Editing a minibinder against a Campylobacter concisus winged helix-turn-helix protein

A tryptophan sits on a helix in the middle of this binding site, with a pair of serines nearby. The target is a winged helix-turn-helix domain-containing protein from Campylobacter concisus, and the sequence shown may be just one domain of it. The binder has 82 residues and meets the site mainly through two helices. Nothing here was made or tested in a laboratory; all structures and binding outcomes are computed.

Target: MLPSYKDMMLPILEFVAQKKEANRAEISKFIIEYFKLKDEDILQKIKSGTFTYISRTSWALSYLATTAQVKSKPEKVPLQKVGRSLFAITNFGKELVSSKDKKSKFLTWYDEIYKQEIRQEKKEATENTPDDNIDEALCKIKEELKSEILFSILEKEPRFFNTL

Starting binder: SAEEDDKIIIGMFRGAVERLEILVAVPGATADEYKVLLDLLNKAVDFAKFSVDDPDNPKYKRTLKRAKRLAKRIKRKIKKLQ

Co-folded model of the target and the binder:
Amino acid sequence: MLPSYKDMMLPILEFVAQKKEANRAEISKFIIEYFKLKDEDILQKIKSGTFTYISRTSWALSYLATTAQVKSKPEKVPLQKVGRSLFAITNFGKELVSSKDKKSKFLTWYDEIYKQEIRQEKKEATENTPDDNIDEALCKIKEELKSEILFSILEKEPRFFNTL
Amino acid sequence: SAEEDDKIIIGMFRGAVERLEILVAVPGATADEYKVLLDLLNKAVDFAKFSVDDPDNPKYKRTLKRAKRLAKRIKRKIKKLQ
Repeated sequence: MLPSYKDMMLPILEFVAQKKEANRAEISKFIIEYFKLKDEDILQKIKSGTFTYISRTSWALSYLATTAQVKSKPEKVPLQKVGRSLFAITNFGKELVSSKDKKSKFLTWYDEIYKQEIRQEKKEATENTPDDNIDEALCKIKEELKSEILFSILEKEPRFFNTL
Repeated sequence: SAEEDDKIIIGMFRGAVERLEILVAVPGATADEYKVLLDLLNKAVDFAKFSVDDPDNPKYKRTLKRAKRLAKRIKRKIKKLQ
């Protein structure tokens, strides 16, 4: 079973700290090895055609590098983008992953930074990426319409139903 | 390479916008449902802005323009329902 983006975050920080710098492809490969993903996991795709594990890894990197800064806590950003597709750990990230109680510190950090997003009525889906949420919504609407023809029309010609 | 990574990121961004356009076109959504779709769209835009290595890539710029138009449409739908 594929890990959530939240499950990936601390292992990503540990990996990047060990490597000094890592690109997205190296991090994606690490995720396969760390979580021992099977072929069926690696081949799973979101509805847009991107491999799900790549999508979730890319979101995890974005969240690690940006959310604390957006919430006016730049000193609590654990990861930074230092070049094209290139990531390095920050001083805060180093302190977190070197700690004896790093799992507890990571969860405290996560709750502090993301607690507002948890209040959105998706209790079991709080660890979903926006891509995961979009896919769930599409599946739900396809089921509700119960007409393969109508959903097919909407999927092929969204402009047709949007006048402006 | 950074170029190959941009193809993946822009594909994710375009796919998210296209699927959100489908969801917005579904009749009968509530204002709260549109607010959820707008939040997802804004997150997709923020993700793409952070993740894209070449912001002048024409596919990225087209998708960003498309996302901005969709955001305006969603906001109008919310206003009509409030």

Each variant is built on the current lead, the best design so far, and compared with it. Edited residues always belong to the binder, and the residues they contact belong to the target.

1. Problem: Ser51, in binder helix 2, makes a backbone hydrogen bond to target Lys81. Is S51H predicted to be neutral for binding? Solution: Yes, neutral, so the starting design stays. His51 keeps that bond, packs against Arg24 and Ser58, and hydrogen-bonds to Arg24 and the Ser58 backbone. Losses elsewhere may offset this, including the salt bridge from binder Arg19 to target Asp131.

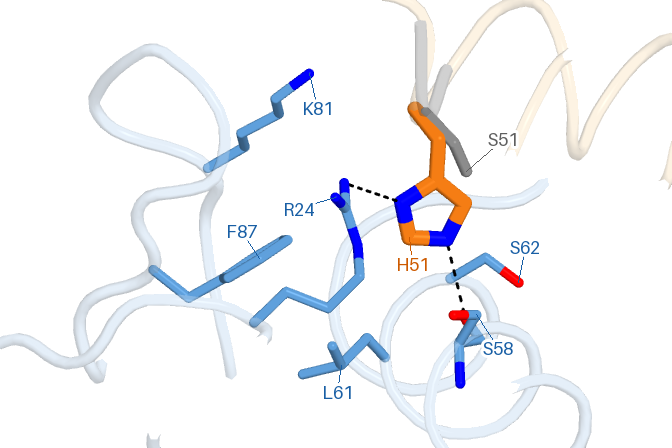
S51H near target Arg24, Ser58 and Lys81, with the old side chain gray, the new one orange and target residues blue. Dashes in these pictures mark polar contacts in a single prediction; the text follows the consensus of the predictions, so the two can differ.

2. Problem: Met12, in helix 1, rests against target Thr50, Ser55 and Ser58. Say we engineer M12Q into the binder. Is the prediction a gain, a loss or no real change? Solution: A large loss, and the edit is dropped. The complex cannot be modelled reliably. In this sequence, a polar amide may fail to make up for methionine's packing.

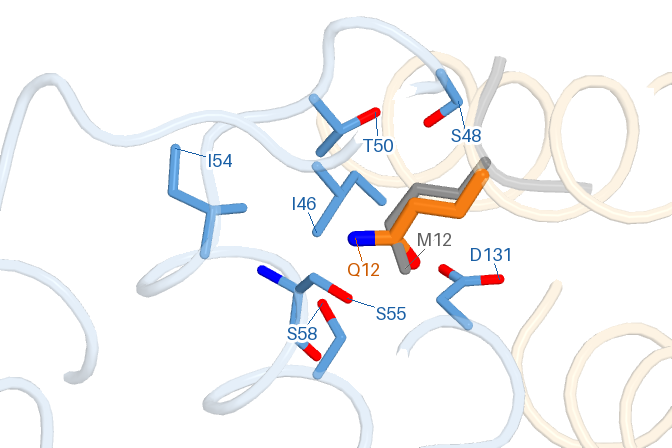
M12Q beside target Thr50, Ser55, Ser58 and Asp131.

3. Problem: Ala44, in helix 2, only grazes target Trp59. True or false: with A44N, predicted binding falls below that of the current lead. Solution: False; it is predicted to bind better, and A44N is carried forward. Asn44 packs against Trp59, although binder Met12 loses touch with target Ser58. The slightly longer side chain probably fills space beside the indole ring.

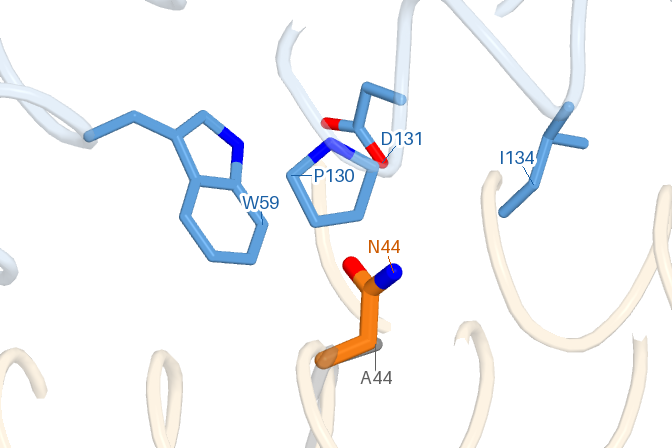
A44N beside target Trp59, Pro130 and Asp131.

4. Problem: Leu20, in helix 1, lies against target Ile134. Can you check whether L20H gives the target a stronger predicted partner? Solution: No, a weaker one, so Leu20 stays. His20 still meets Ile134, but a flat, polar ring is probably a poorer match for that aliphatic side chain.

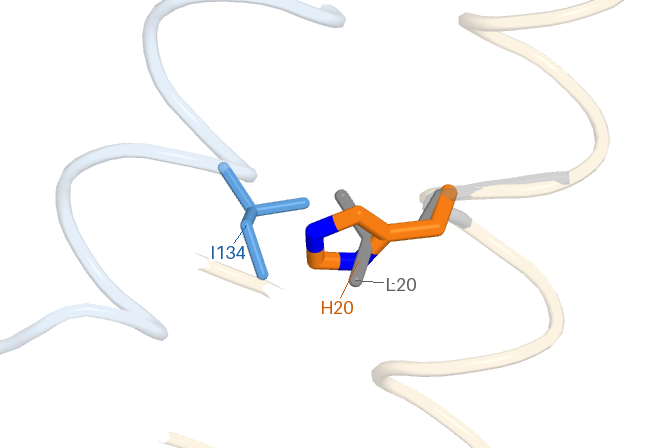
L20H beside target Ile134.

5. Problem: Ser51 still has its backbone bond to target Lys81. Does S51Y help or hurt predicted binding? Solution: Neither, and the lead is unchanged. Tyr51 packs against Arg24, Ser58, Ser62 and Phe87 and hydrogen-bonds to the backbones of both serines. The Lys81 bond goes, as do the links from binder Arg19 to target Asp131 and binder Phe47 to target Ser62. There seems to be room for a ring, with gains and losses cancelling.

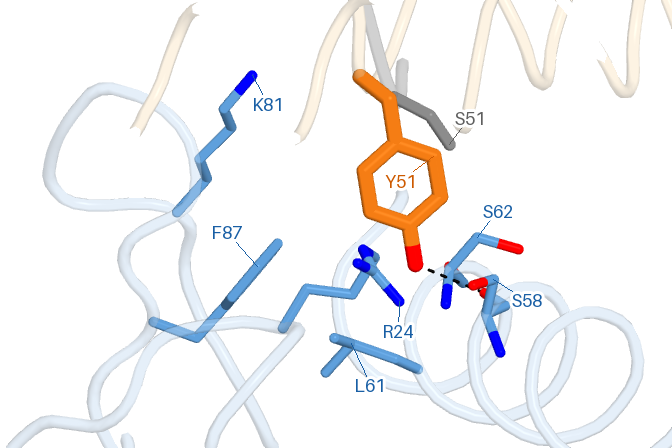
S51Y among target Arg24, Ser58, Ser62 and Phe87.

6. Problem: Leu20 touches target Ile134, loop residue Val26 touches Ile141, and Lys43 in helix 2 touches Pro130. Are L20Y, V26M and K43W together predicted to be neutral? Solution: No, they are strongly detrimental, and none is kept. Tyr20 and Met26 retain the old partners, while Trp43 spans Trp59, Tyr63 and Pro130. Binder Leu40 loses target Asn133 and Ile134, and binder Arg19 loses target Asp131. Added bulk may disturb the fit, but no single edit can be blamed.

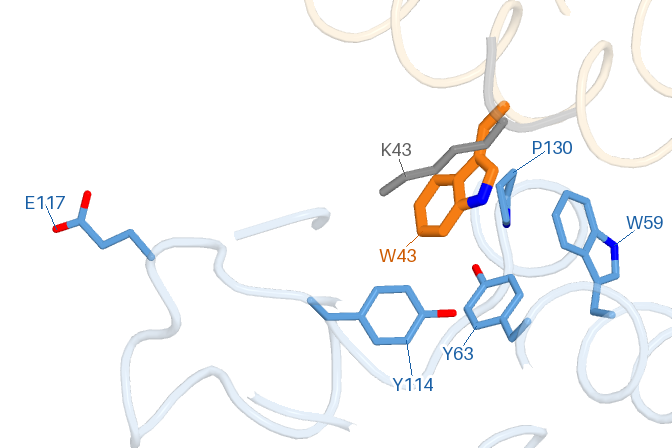
K43W near target Trp59, Tyr63 and Pro130.

7. Problem: Phe47, in helix 2, sits against target Ser58, Trp59 and Ser62. Say we introduce F47Y. Should we expect a gain, a loss or no real change? Solution: A large predicted loss, so Phe47 stays. No dependable binding arrangement emerges. Tyrosine adds only a hydroxyl, which suggests that this spot lacks either the room or a hydrogen-bond partner for it.

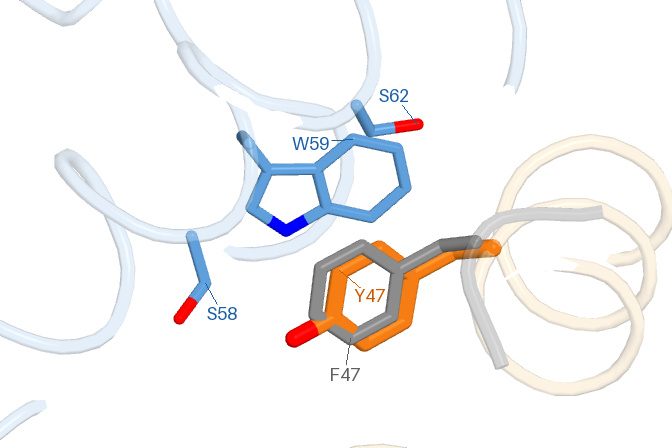
F47Y against target Ser58, Trp59 and Ser62.

8. Problem: Leu20 contacts target Ile134, Leu23 contacts Ala137 and Leu138, and Leu40 contacts Pro130, Asn133 and Ile134. True or false: with L20F, L23I and L40S, the binder is predicted to fall behind the current lead. Solution: True, and all three are dropped. Phe20 stays on Ile134, Ile23 trades Ala137 for Ile141, and Ser40 only brushes Pro130 and Ile134. Thinner packing at position 40 is a plausible cause, though the edits are not separated here.

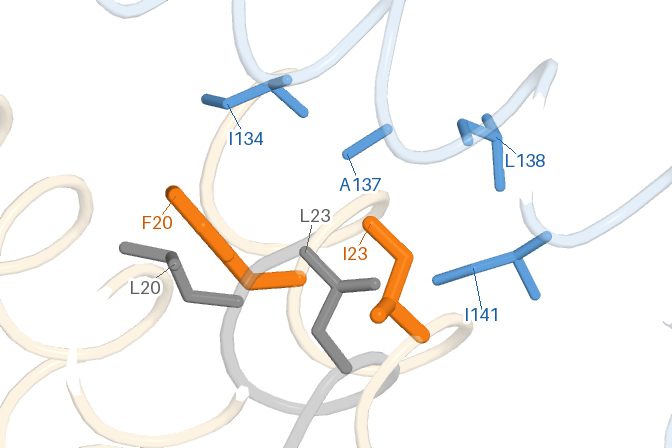
L23I and L20F along target Ile134, Ala137, Leu138 and Ile141.

9. Problem: Arg19, in helix 1, forms salt bridges with target Asp131 and Asp135 and lies against Ile134 and Leu138. Does R19N give the target a stronger predicted partner? Solution: Yes, a stronger one, and it joins A44N in the lead. Asn19 keeps only Leu138, while binder Met12 regains target Ser58. The contacts do not readily explain the gain; perhaps the shorter side chain lets the helix settle more comfortably.

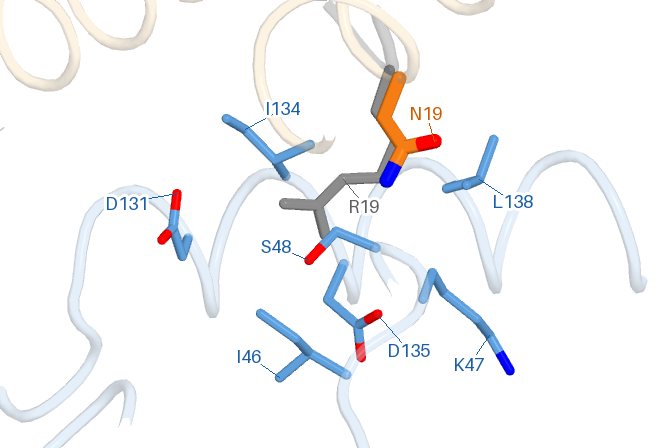
R19N near target Asp131, Ile134, Asp135 and Leu138.

10. Problem: Ala16, in helix 1, makes only light contact with target Ser48, Asp131 and Ile134. Does A16I help or hurt in the prediction? Solution: It hurts, so Ala16 stays. Ile16 packs against the same residues more fully. The gap may be too tight for a branched side chain, or covering the Asp131 charge may be costly.

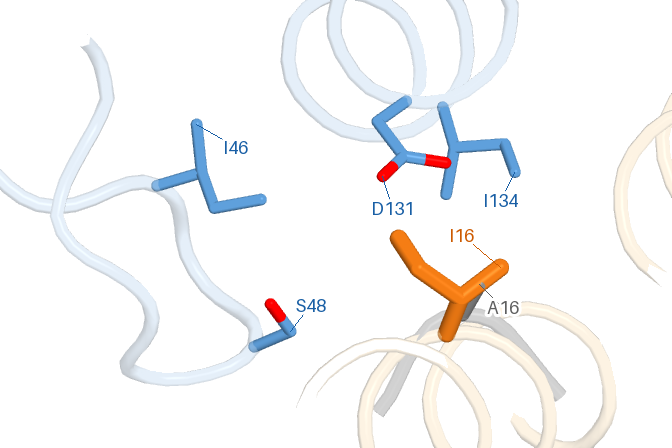
A16I among target Ser48, Asp131 and Ile134.

11. Problem: Leu40, in helix 2, covers target Pro130, Asn133 and Ile134. Is L40A a neutral change for predicted binding? Solution: No, it is detrimental and is not kept. Ala40 reaches only Ile134, which binder Leu23 now also touches. Together with the Ser40 variant, this suggests that the patch needs leucine's reach.

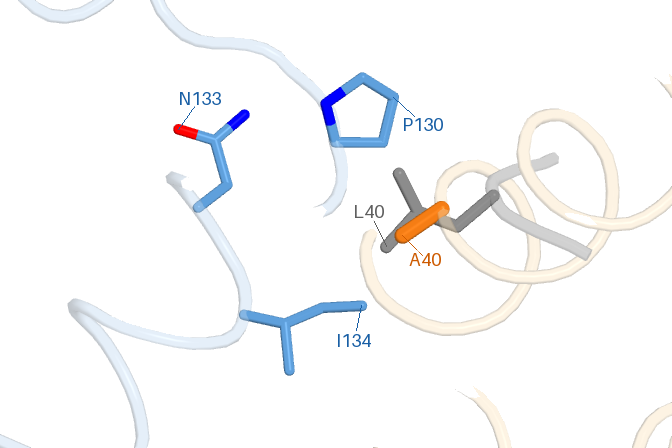
L40A beside target Pro130, Asn133 and Ile134.

12. Problem: In the current lead, Asn44 rests on target Trp59 and hydrogen-bonds to Asp131. Say we engineer in N44R. Is the computed result a gain, a loss or no real change? Solution: A large loss, so Asn44 stays. The binder has no reliable placement. Arginine could in principle pair with Asp131, but is probably too long for the space.

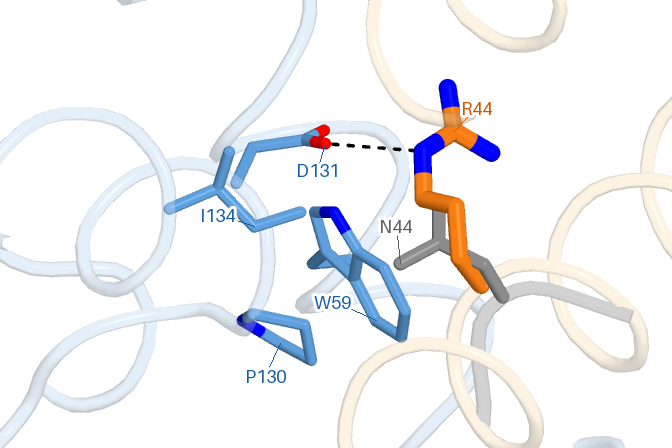
N44R near target Trp59, Asp131 and Ile134.

13. Problem: Met12 contacts target Thr50, Ser55 and Ser58; Lys43 touches Pro130 and forms a salt bridge with Glu121; Ser51 bonds through its backbone to Lys81. True or false: with M12Q, K43Q and S51H, predicted binding drops below the lead's. Solution: False; it improves, and all three are carried forward. Gln12 hydrogen-bonds to Ser55 and Asp131 and packs against Ile46 and Thr50. Gln43 lies on Trp59 and Pro130, and His51 repeats its contacts from variant 1. Binder Asn44 loses its bond to target Asp131, and binder Phe47 loses target Ser62. No edit earns sole credit. M12Q alone fared very poorly in the starting design, so its effect appears to depend on the surrounding sequence.

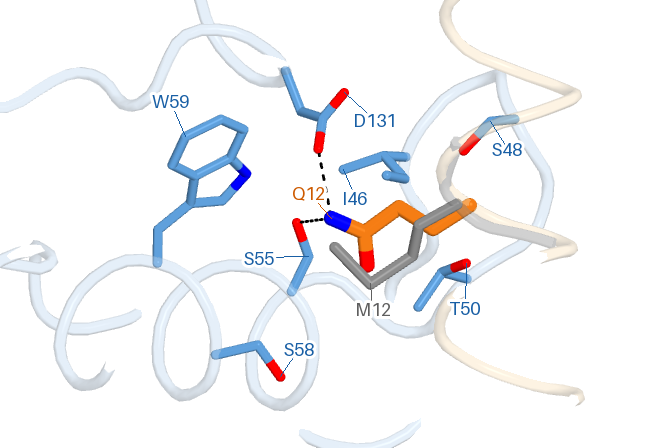
M12Q among target Ile46, Thr50, Ser55 and Asp131.

14. Problem: Leu20 still lies against target Ile134. Could you check whether L20E makes a stronger predicted partner? Solution: No, a far weaker one, and it is dropped. No trustworthy complex results. A carboxylate probably suits neither the nonpolar Ile134 nor the acidic target residues around it.

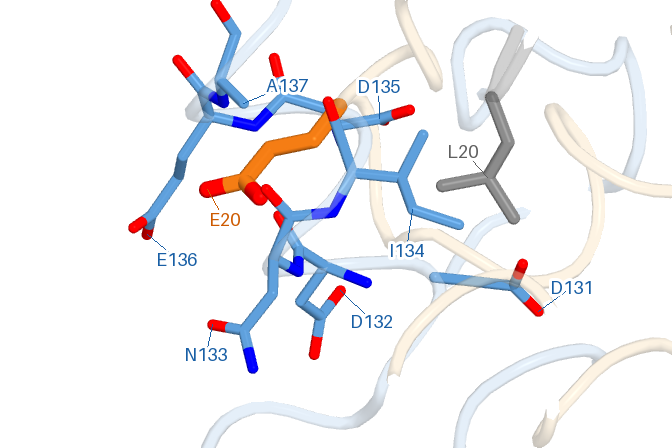
L20E laid onto the earlier design's pose, near target Asp131, Asp132, Ile134, Asp135 and Glu136.

15. Problem: Ala16 just skims target Ser48, Asp131 and Ile134. Does A16W help or hurt modelled binding? Solution: It hurts badly, so Ala16 remains. Trp16 hydrogen-bonds to Asp131 and packs against it and Ile134, while binder Ile22 switches from target Leu138 to Phe160. That shift, with the A16I result, suggests that bulk here displaces the helix.

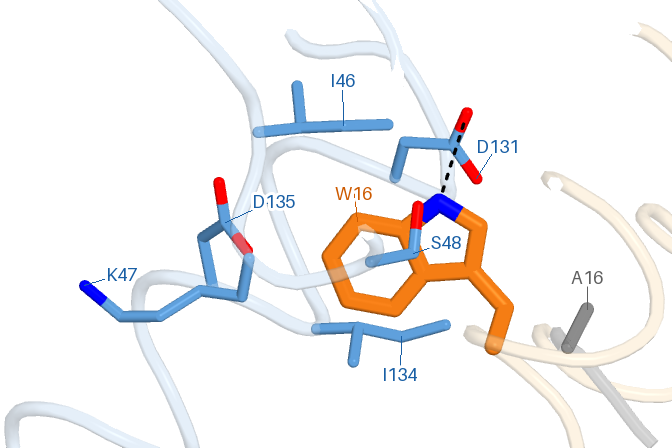
A16W near target Ser48, Asp131 and Ile134.

16. Problem: Gln43 touches target Trp59 and Pro130, and His51 bonds to Arg24, Ser58 and Lys81. Loop residue Asp53 forms a salt bridge with Lys81, lies against Arg84 and bonds to the Ser85 backbone. Are Q43I, H51R and D53Y together predicted to be neutral? Solution: No, they are strongly detrimental, and none is kept. The binder cannot be placed with confidence. Adding a positive charge and removing a negative one beside target Arg24, Lys81 and Arg84 may be responsible, but the individual effects are unknown.

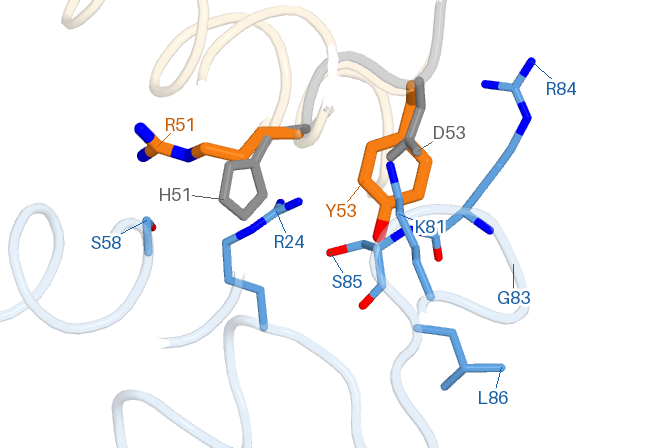
H51R and D53Y laid onto the earlier design's pose, near target Arg24, Lys81, Arg84 and Ser85.

17. Problem: Ala2, at the start of helix 1, touches target Arg84. Say we make A2L. Is the prediction a gain, a loss or no real change? Solution: No real change, so the lead stands. Leu2 also touches Arg84, while binder Asp5 loses its salt bridge to target Arg24 and binder Gln12 loses target Ile46. Extra bulk at this end seems to add little.

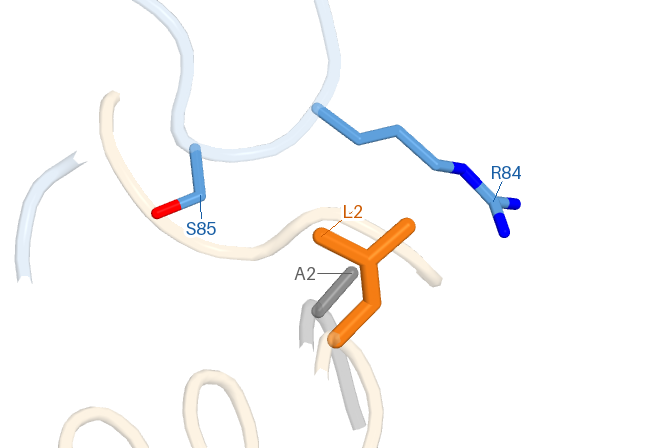
A2L beside target Arg84 and Ser85.

The best design overall is variant 13, carrying M12Q, R19N, K43Q, A44N and S51H. It is predicted to bind far better than the starting design, with a confidently modelled interface.

Final binder: SAEEDDKIIIGQFRGAVENLEILVAVPGATADEYKVLLDLLNQNVDFAKFHVDDPDNPKYKRTLKRAKRLAKRIKRKIKKLQ

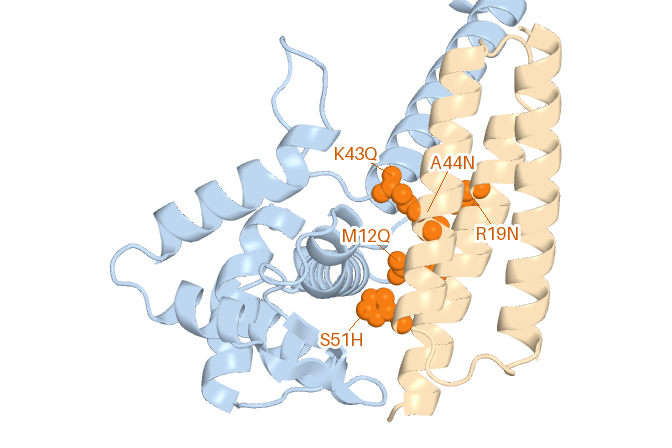
The final complex, with the target pale blue, the binder pale orange and side chains that differ from the start as orange spheres.

Around target Trp59, the predictions favor phenylalanine at binder position 47 and a compact asparagine at 44. Along the target stretch from Pro130 to Ile141, they favor leucines at 20 and 40, a small alanine at 16, and asparagine over arginine at 19. Gln12, Gln43 and His51 are favored as a set, in a binder that already has both asparagines.

The final model also uses binder Ile22, Leu23 and Val26 to cover target Ala137, Leu138 and Ile141, and binder Phe50 to pack between Ser62 and Phe87 of the target. Binder Asp5 and Asp53 pair with target Arg24 and Lys81. These roles rest on modelled contacts, since none of these positions was edited alone.

The predictions argue against bulk at 16, polar or acidic side chains at 20, small ones at 40, arginine at 44 and tyrosine at 47. Overall, they favor side chains sized and matched to their neighbors over those that merely add contacts.